A binder at this site on the DUF1508 domain-containing protein from Gammaproteobacteria faced a mixed chemical problem: aromatic side chains lay among charges of both signs and loops with exposed backbone. It had to cover the rings without leaving nearby polar groups buried and unpaired.

Target sequence: MAFVWHSFGILSEVTKDNSYVYIKNSDGRYLKMSIGRYKESALNIYDKALTLKGQNVEVRTSQNTSNWSTQEWFSEINAL

Starting antibody Fv: VH: QVQLVQSGAEVKKPGASVKVSCKGSGYTFTDGPIHWVRQAPGQRLEWIGEIVPRYGLTKYNQKFKGRVTLTVDISASTAYMELSSLRSEDTAVYYCAREHADEDSIYLDIWGQGTLVTVSS VL: DVVMTQSPLSLPVTPGEPASISCRSSQSLLDSDGFTDLNWYLQKPGQSPQLLIYGVSNRFSGVPDRFSGSGSGTDFTLKISRVEAEDVGVYYCMQLSFAPPTFGQGTKVEIK

A model of the two together, with the target as the first chain:
């Protein structure tokens, strides 16, 4: 099953709390990734996302659909 | 010990606004989203939106977009929901709920006691 | 929006007898990583909802073991092995896998 990637826009903020990694674009939209669910992978994604601040990025989710996952969740991030 | 305590019942006229508060205690208030959900008489629960207290990040159910504003006051450990341009169909009990995440699951574990908002002329 | 459909909507039960509540989603709640955020709540008369089951089958802390959840994909079930008087109220399934989060219509369980 191939993952679906979607443009997220210019990455403006990257943060986390005890439960989630959050990313925010310059339009004010945000997505979250569960630390409990993805464990070390979430922390690695947090570190990666910090290096991408200010860049245009794309995201993917674990869902096999383009609709919901890109409105709430993400599971990977890349520079465009 | 973990609880969410909401403000008291409100009676409003059509066209007015209401602001409901939700105070968290017994946990780190900035850990994870606070959701708002309502229940009109005899109807199912309906999600309004969520706010991430640490950053004030919000998402809204499209049904309410333009009429609802979620905010937080971190120093008071309190979330707020403001609903404007009230109509009789907005009569409902409004709940706040805390999102919790563990290894395998995400769920709303702690709910406020509810705030009845009555819209009548 | 993901539509959650419960059956039955009204469930009169005799104390001590089992009860079963069905919840069906309009699309699969199973993601490609194997997670399903399907939860069950009980709303007792005059109270706010309280969590019973999370992640399809996990009992929340303090919930009696007479409550169990099962299912996958689009079809989920809450079972009460022996209904007690304190179990009356409206039961809701809820999905948190898709935005917006959505709830079933509720199943009113009452003593007959």
């Amino acid at each position: 099953m191939a993952f679906v990637w979607h443009s997220f826009g210019i990455l403006s903020e990257v943060t986390k709390d005890n439960s989630y990694v959050y990313i925010k674009n310059s339009d004010g939209r945000y997505l979250k990734m569960s630390i409990g669910r993805y464990k070390e992978s979430a922390l690695n994604i947090y570190d990666k996302a910090l290096t991408l601040k200010g860049q245009n990025v794309e995201v993917r989710t674990s869902q096999n659909t383009s609709n919901w996952s890109t409105q709430e969740w993400f599971s990977e991030i890349n520079a465009l | 010990q973990v609880q969410l305590v909401q403000s008291g019942a409100e009676v409003k006229k059509p066209g007015a606004s209401v602001k409901v508060s939700c105070k968290g205690s017994g946990y780190t208030f900035t850990d994870g989203p606070i959701h708002w959900v309502r229940q009109a008489p005899g109807q199912r629960l309906e999600w309004i939106g969520e706010i991430v207290p640490r950053y004030g990040l919000t998402k809204y159910n499209q049904k309410f977009k333009g009429r609802v504003t979620l905010t937080v006051d971190i120093s008071a450990s309190t979330a707020y929901m403001e609903l404007s341009s009230l109509r009789s169909e907005d009569t409902a009990v409004y709940y706040c709920a805390r999102e919790h995440a563990d290894e395998d699951s995400i769920y709303l574990d702690i709910w406020g006691q509810g705030t009845l908002v009555t819209v009548s002329s | 929006d993901v539509v959650m459909t419960q059956s039955p909507l009204s469930l009169p039960v005799t104390p001590g007898e089992p009860a079963s509540i069905s919840c069906r989603s309009s699309q699969s709640l199973l993601d490609s990583d194997g997670f399903t955020d399907l939860n069950w709540y009980l709303q007792k008369p005059g109270q706010s909802p309280q969590l019973l089951i999370y992640g399809v089958s996990n009992r929340f802390s303090g919930v009696p073991d007479r409550f169990s959840g099962s299912g996958s994909g689009t079809d989920f079930t809450l079972k009460i092995s022996r209904v007690e008087a304190e179990d009356v109220g409206v039961y809701y399934c809820m999905q948190l896998s898709f935005a917006p989060p959505t709830f079933g219509q509720g199943t009113k369980v009452e003593i007959k």

All structures and outcomes were computed, and reflected predicted interface quality without experimental support. The prefixes H: and L: mark the binder's heavy and light chains, each numbered sequentially, and unprefixed residues belong to the target. Each variant was made from and compared with the current lead, initially the starting design.

## Variant 1: H:E103I, L:F98Y

H:E103I replaced a glutamate that lay against K39 and shared a backbone hydrogen bond with R37, while L:F98Y added a hydroxyl to a ring contacting Q63 and W68. The pair was predicted to be harmless, and was not retained. H:I103 only grazed G36 and K39, whereas L:Y98 contacted Q63 and T65 and hydrogen-bonded to the N64 backbone. Gains and losses may have cancelled.

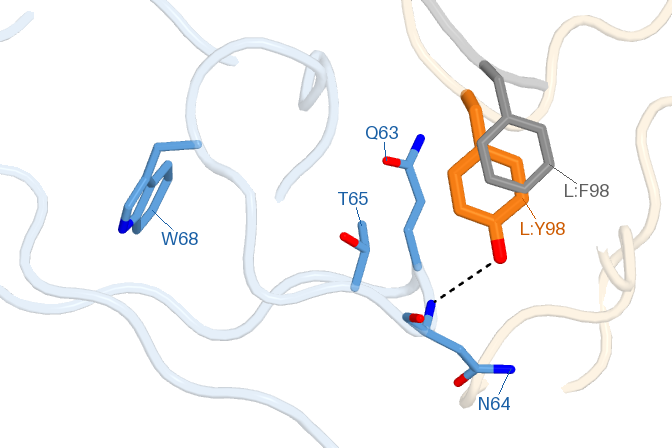
L:F98Y is shown with the old side chain in gray, the new in orange, and target residues Q63, N64, T65 and W68 in blue. Throughout, dashed lines are the polar contacts of just the one model drawn; some don't hold up in repeat predictions, and the text doesn't count them.

## Variant 2: H:T30A, H:L57V, L:S32D

H:T30A altered a marginal contact with D17, H:L57V shortened a leucine resting on K24 and Y30, and L:S32D replaced a serine hydrogen-bonded to the S62 backbone. Computed binding went down. The complex could not be modelled reliably, so lost packing and a poorly placed charge remained conjectures.

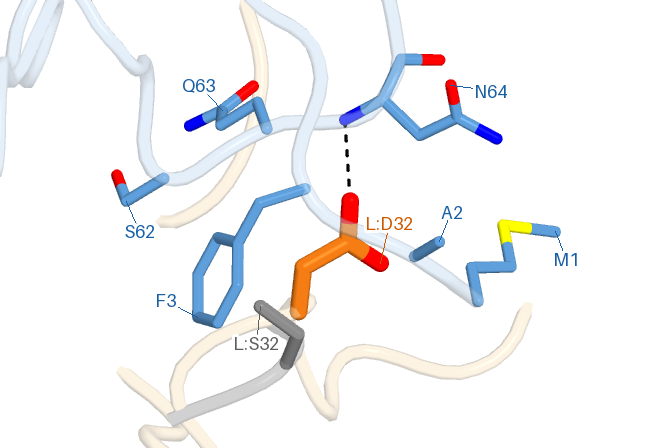
L:S32D is shown with target residues M1–F3 and S62–N64.

## Variant 3: H:E103D, H:I106W, L:S97F

H:E103D shortened the acid beside R37 and K39, H:I106W enlarged a residue touching W73, and L:S97F replaced a serine that brushed Q63 and W73. The variant ranked about level with the current lead, which was kept. H:D103 formed a salt bridge with K39, H:W106 contacted R37 and W73, and L:F97 met Q63. Loss of the backbone bond from H:103 to R37 possibly offset these additions.

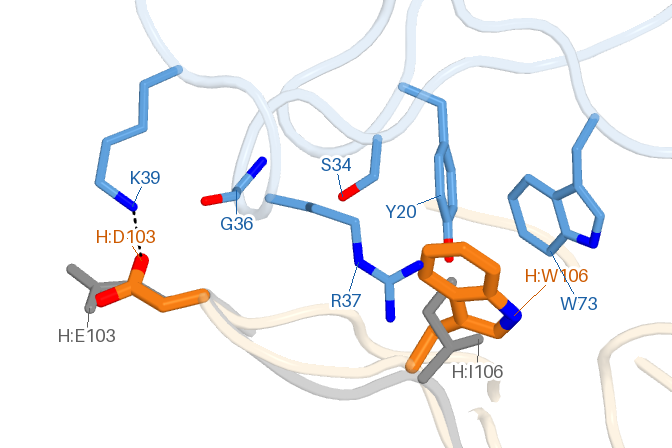
H:I106W and H:E103D are shown with target residues including R37, K39 and W73.

## Variant 4: H:Y55F, L:L96M

H:Y55F removed the hydroxyl from a CDR-H2 tyrosine that touched and hydrogen-bonded to T15, and L:L96M replaced a CDR-L3 leucine that scarcely reached W73. The variant was predicted to bind better and became the current lead. H:F55 lay across T15, K16 and Y22, and the L:M96 backbone hydrogen-bonded to W73. Broader nonpolar packing on the target's strands may have outweighed the lost T15 bond, although neither replacement was tested alone.

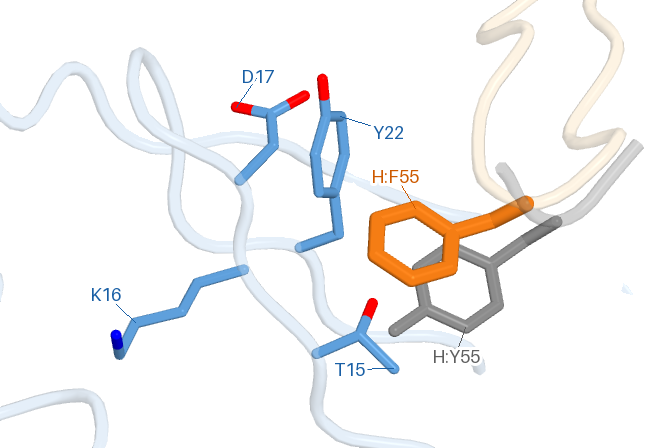
H:Y55F is shown with target residues T15, K16, D17 and Y22.

## Variant 5: H:E103M, L:D33T

Two acids were removed: H:E103M at the backbone link to R37, and L:D33T at an aspartate that touched F3 and hydrogen-bonded to Y38. Together they were predicted to be harmful. No dependable pose emerged, but threonine may have been unable to reproduce the bond to Y38.

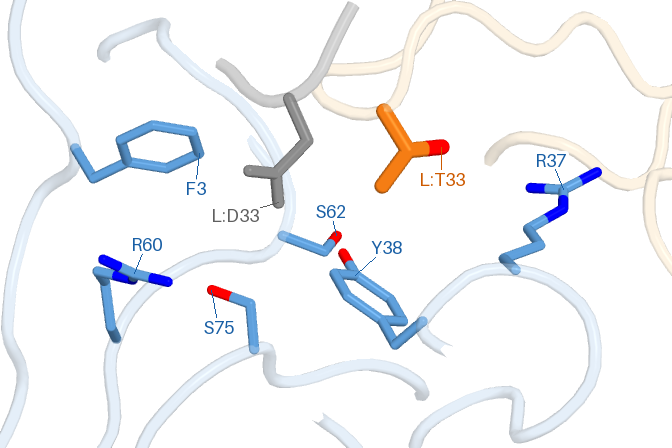
L:D33T is shown with target residues including F3, R37 and Y38.

## Variant 6: H:E103W, L:D33V

H:E103W and L:D33V placed hydrophobic side chains at the same contacts with R37, F3 and Y38. This variant ranked far worse than the current lead, and its pose was uncertain. Valine's lack of a hydrogen-bonding side chain and tryptophan's bulk were both plausible causes.

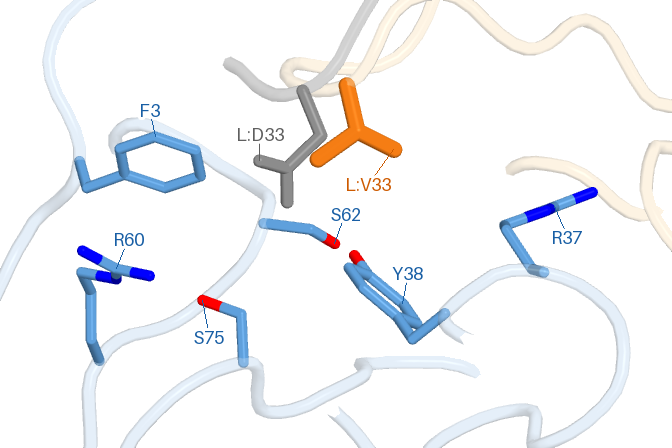
L:D33V is shown with target residues including F3, Y38 and S62.

## Variant 7: H:E50I, H:K59W, L:F35E

H:E50I removed an acid paired with K32 but close to E72. H:K59W replaced a lysine that rested on Y30 and bonded to the Y30 and Q71 backbones, and L:F35E replaced a ring lying against R37 and Y38. Computed binding fell sharply. No trustworthy structure was obtained, but the variant had probably sacrificed both polar pairing and aromatic packing.

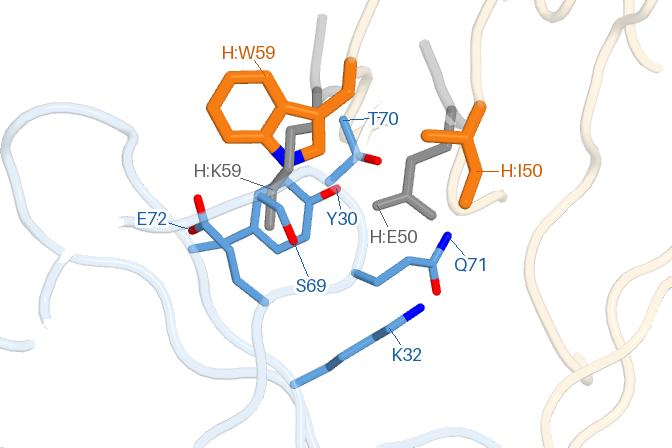
H:K59W and H:E50I are shown with target residues including Y30, K32, Q71 and E72.

## Variant 8: H:P33L, H:I106V, L:P101H

H:P33L changed a CDR-H1 contact with Y20, H:I106V trimmed a CDR-H3 contact with R37 and W73, and L:P101H replaced a proline with no persistent target partner. The combination ranked better and was carried forward. H:L33 still touched Y20, H:V106 kept W73, and L:H101 hydrogen-bonded to E72, while H:D31 lost its bond to N18. Giving the E72 carboxylate a donor was a plausible benefit, but could not be separated from the other changes.

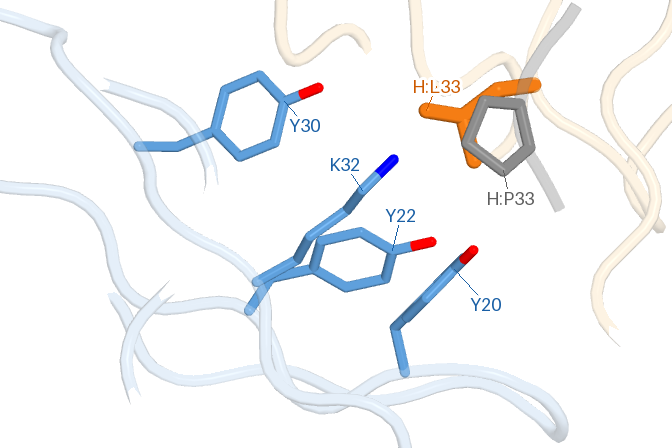
H:P33L is shown with target residues Y20, Y22, Y30 and K32.

## Variant 9: H:F55H, H:L57M

In CDR-H2, H:F55H altered the ring on T15, K16 and Y22, and H:L57M the leucine on Y22, K24 and Y30. The result was predicted to bind worse. H:H55 kept T15 and Y22 and bonded to the K16 backbone, while H:M57 retained the leucine's partners. The contacts explained little, though a more polar ring or a more flexible chain may have packed less favorably.

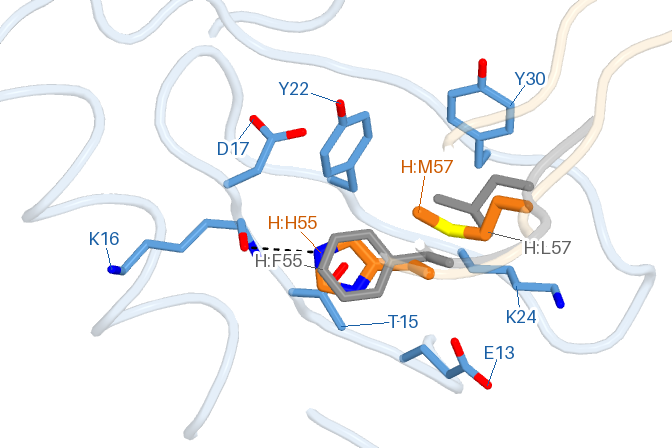
H:L57M and H:F55H are shown with target residues including T15, K16, Y22, K24 and Y30.

## Variant 10: H:L57H, L:D31E

H:L57H replaced the same leucine, and L:D31E lengthened an aspartate hydrogen-bonded to S62. Computed binding declined. H:H57 kept Y22, K24 and Y30 and added a hydrogen bond to T15, whereas L:E31 switched to Q63. The new bonds may not have repaid the cost of desolvating histidine or leaving S62.

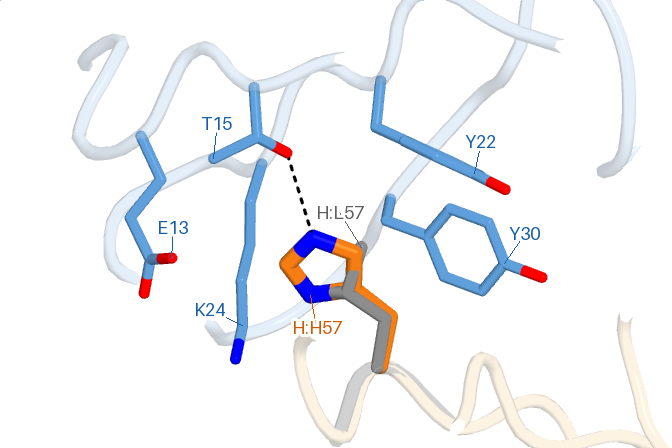
H:L57H is shown with target residues including T15, Y22, K24 and Y30.

## Variant 11: H:E103Y, H:V106E

Within CDR-H3, H:E103Y changed the residue backbone-bonded to R37, and H:V106E put a charge at the W73 contact. The pair ranked worse. H:Y103 kept the backbone bond and touched G36. H:E106 stayed on W73, hydrogen-bonded to Y20 and paired with K32, but also approached E72. Repulsion there, or the accompanying loss of CDR-L1 contacts with F3 and S62, may have outweighed the gains.

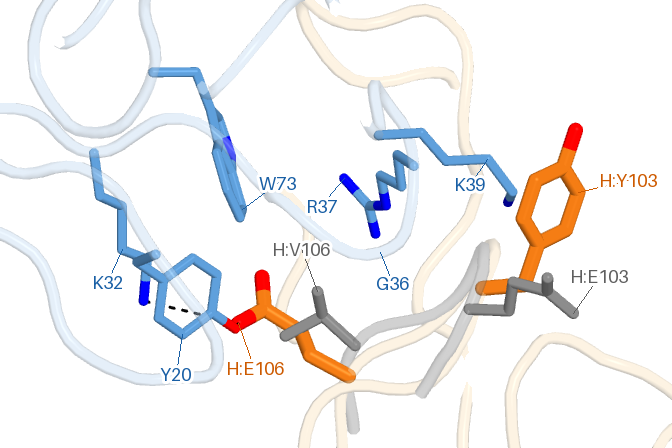
H:E103Y and H:V106E are shown with target residues including Y20, K32, G36, R37 and W73.

## Variant 12: H:E103D, L:S32I

H:E103D shortened the acid at the R37 backbone link, and L:S32I replaced a serine that touched F3 and bonded to the S62 backbone. Computed binding went up, making this the current lead. Both residues kept their backbone-to-backbone bonds, and L:I32 packed against M1, A2, F3 and S62, although H:E50 lost its salt bridge with K32. Covering the target's nonpolar N-terminus probably contributed, but a role for H:D103 could not be excluded.

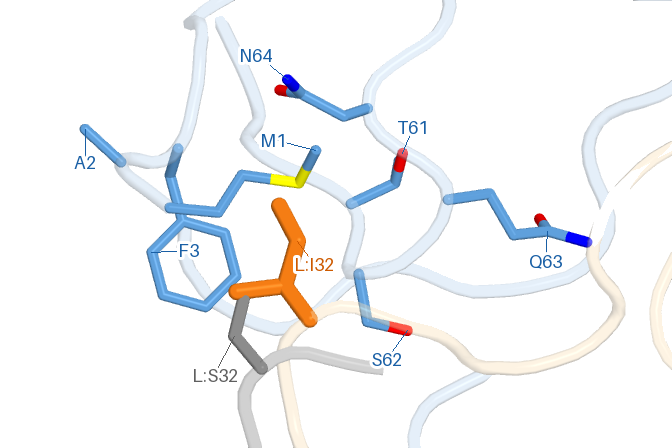
L:S32I is shown with target residues M1–F3 and T61–N64.

## Variant 13: H:F55Y, L:I32S

H:F55Y restored tyrosine at the contact with T15, K16 and Y22, and L:I32S restored serine beside M1–F3 and S62. These reversions were predicted to be harmful. H:Y55 added a bond to the K16 backbone, and L:S32 bonded to the A2 and S62 backbones but packed only against F3. L:D31 also lost its bond to S62. At least one of the two sites appeared to favor nonpolar contact over extra hydrogen bonds.

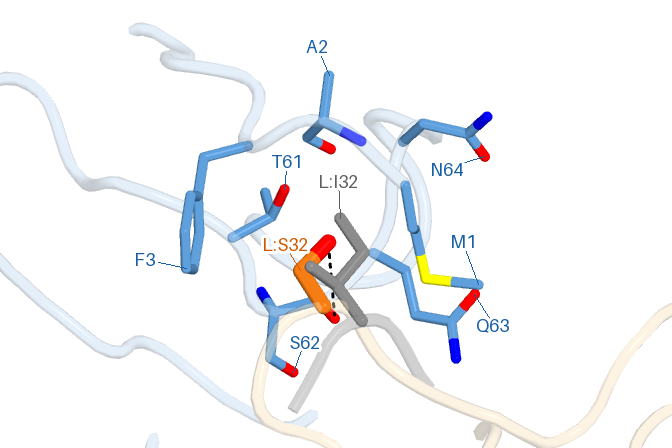
L:I32S is shown with target residues including M1, A2, F3 and S62.

## Variant 14: L:F35E, L:S97K

L:F35E exchanged the ring on R37 and Y38 for an acid, and L:S97K replaced a serine whose backbone bonded to Q63. The variant was predicted to bind worse. L:E35 found no lasting partner, not even R37, and the L:K97 backbone bonded to W73. The links from H:D103 to R37 and from L:D31 to S62 disappeared, suggesting that the ring may have helped seat the neighboring loops.

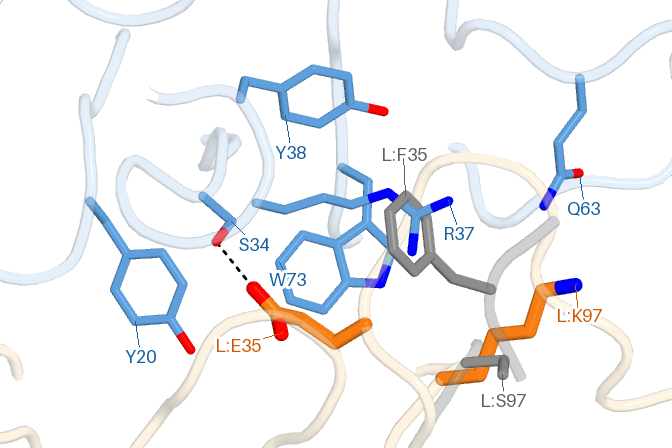
L:S97K and L:F35E are shown with target residues including R37, Y38, Q63 and W73.

## Variant 15: H:R54Q, L:A99Q

H:R54Q neutralized an arginine at the fringe of K16 and D17, and L:A99Q enlarged an alanine held against T70 by a backbone hydrogen bond. Computed binding dropped. H:Q54 stayed peripheral, while L:Q99 left T70 to bond with E72, which lost its salt bridge to H:K59. H:V52 also lost Y30, and H:V106 lost W73. The larger L:Q99 may have displaced better interactions than it supplied.

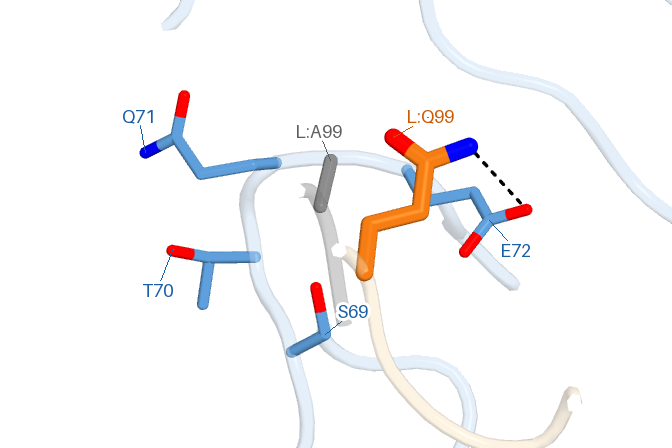
L:A99Q is shown with target residues S69, T70, Q71 and E72.

## Final design and target preferences

Variant 12 was the best overall and ranked far better than the start, with moderate confidence in its predicted interface. It carried H:P33L, H:Y55F, H:E103D, H:I106V, L:S32I, L:L96M and L:P101H.

Final sequence: VH: QVQLVQSGAEVKKPGASVKVSCKGSGYTFTDGLIHWVRQAPGQRLEWIGEIVPRFGLTKYNQKFKGRVTLTVDISASTAYMELSSLRSEDTAVYYCAREHADDDSVYLDIWGQGTLVTVSS VL: DVVMTQSPLSLPVTPGEPASISCRSSQSLLDIDGFTDLNWYLQKPGQSPQLLIYGVSNRFSGVPDRFSGSGSGTDFTLKISRVEAEDVGVYYCMQMSFAPHTFGQGTKVEIK

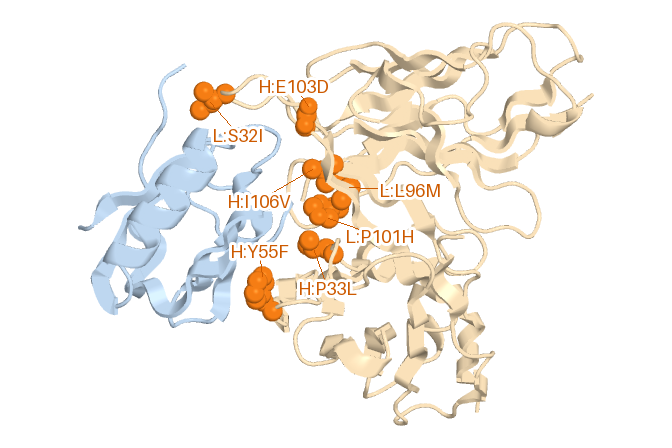
The final complex is shown with the target in pale blue, the binder in pale orange, and side chains differing from the start as orange spheres.

Because replacements were always combined, individual preferences remained inferences. The predictions favored nonpolar coverage of the target's strands, with leucine at H:33 on Y20, phenylalanine at H:55 on T15, K16 and Y22, and leucine at H:57 on Y22, K24 and Y30. Against the loops, they favored isoleucine at L:32 on M1–F3, an aromatic ring at L:35 on R37 and Y38, a hydrophobic residue at H:106 on W73, and a small one at L:99 beside T70.

The favored polar partners were aspartates at L:31 and L:33 for S62 and Y38, and lysine at H:59 and histidine at L:101 for E72. H:103 held R37 through its backbone and ended as aspartate, although isoleucine was tolerated in one combination. Salt bridges from H:E99 to K32 and from L:D37 to R37 also supported the modelled interface, but were never varied.

The predictions disfavored combinations that put acids at L:35 or H:106, made H:55, H:57 or L:32 more polar, enlarged L:99, or removed L:D33 or the H:E50 and H:K59 pair. Added hydrogen bonds and salt bridges often failed to raise computed binding when existing packing or backbone contacts were lost.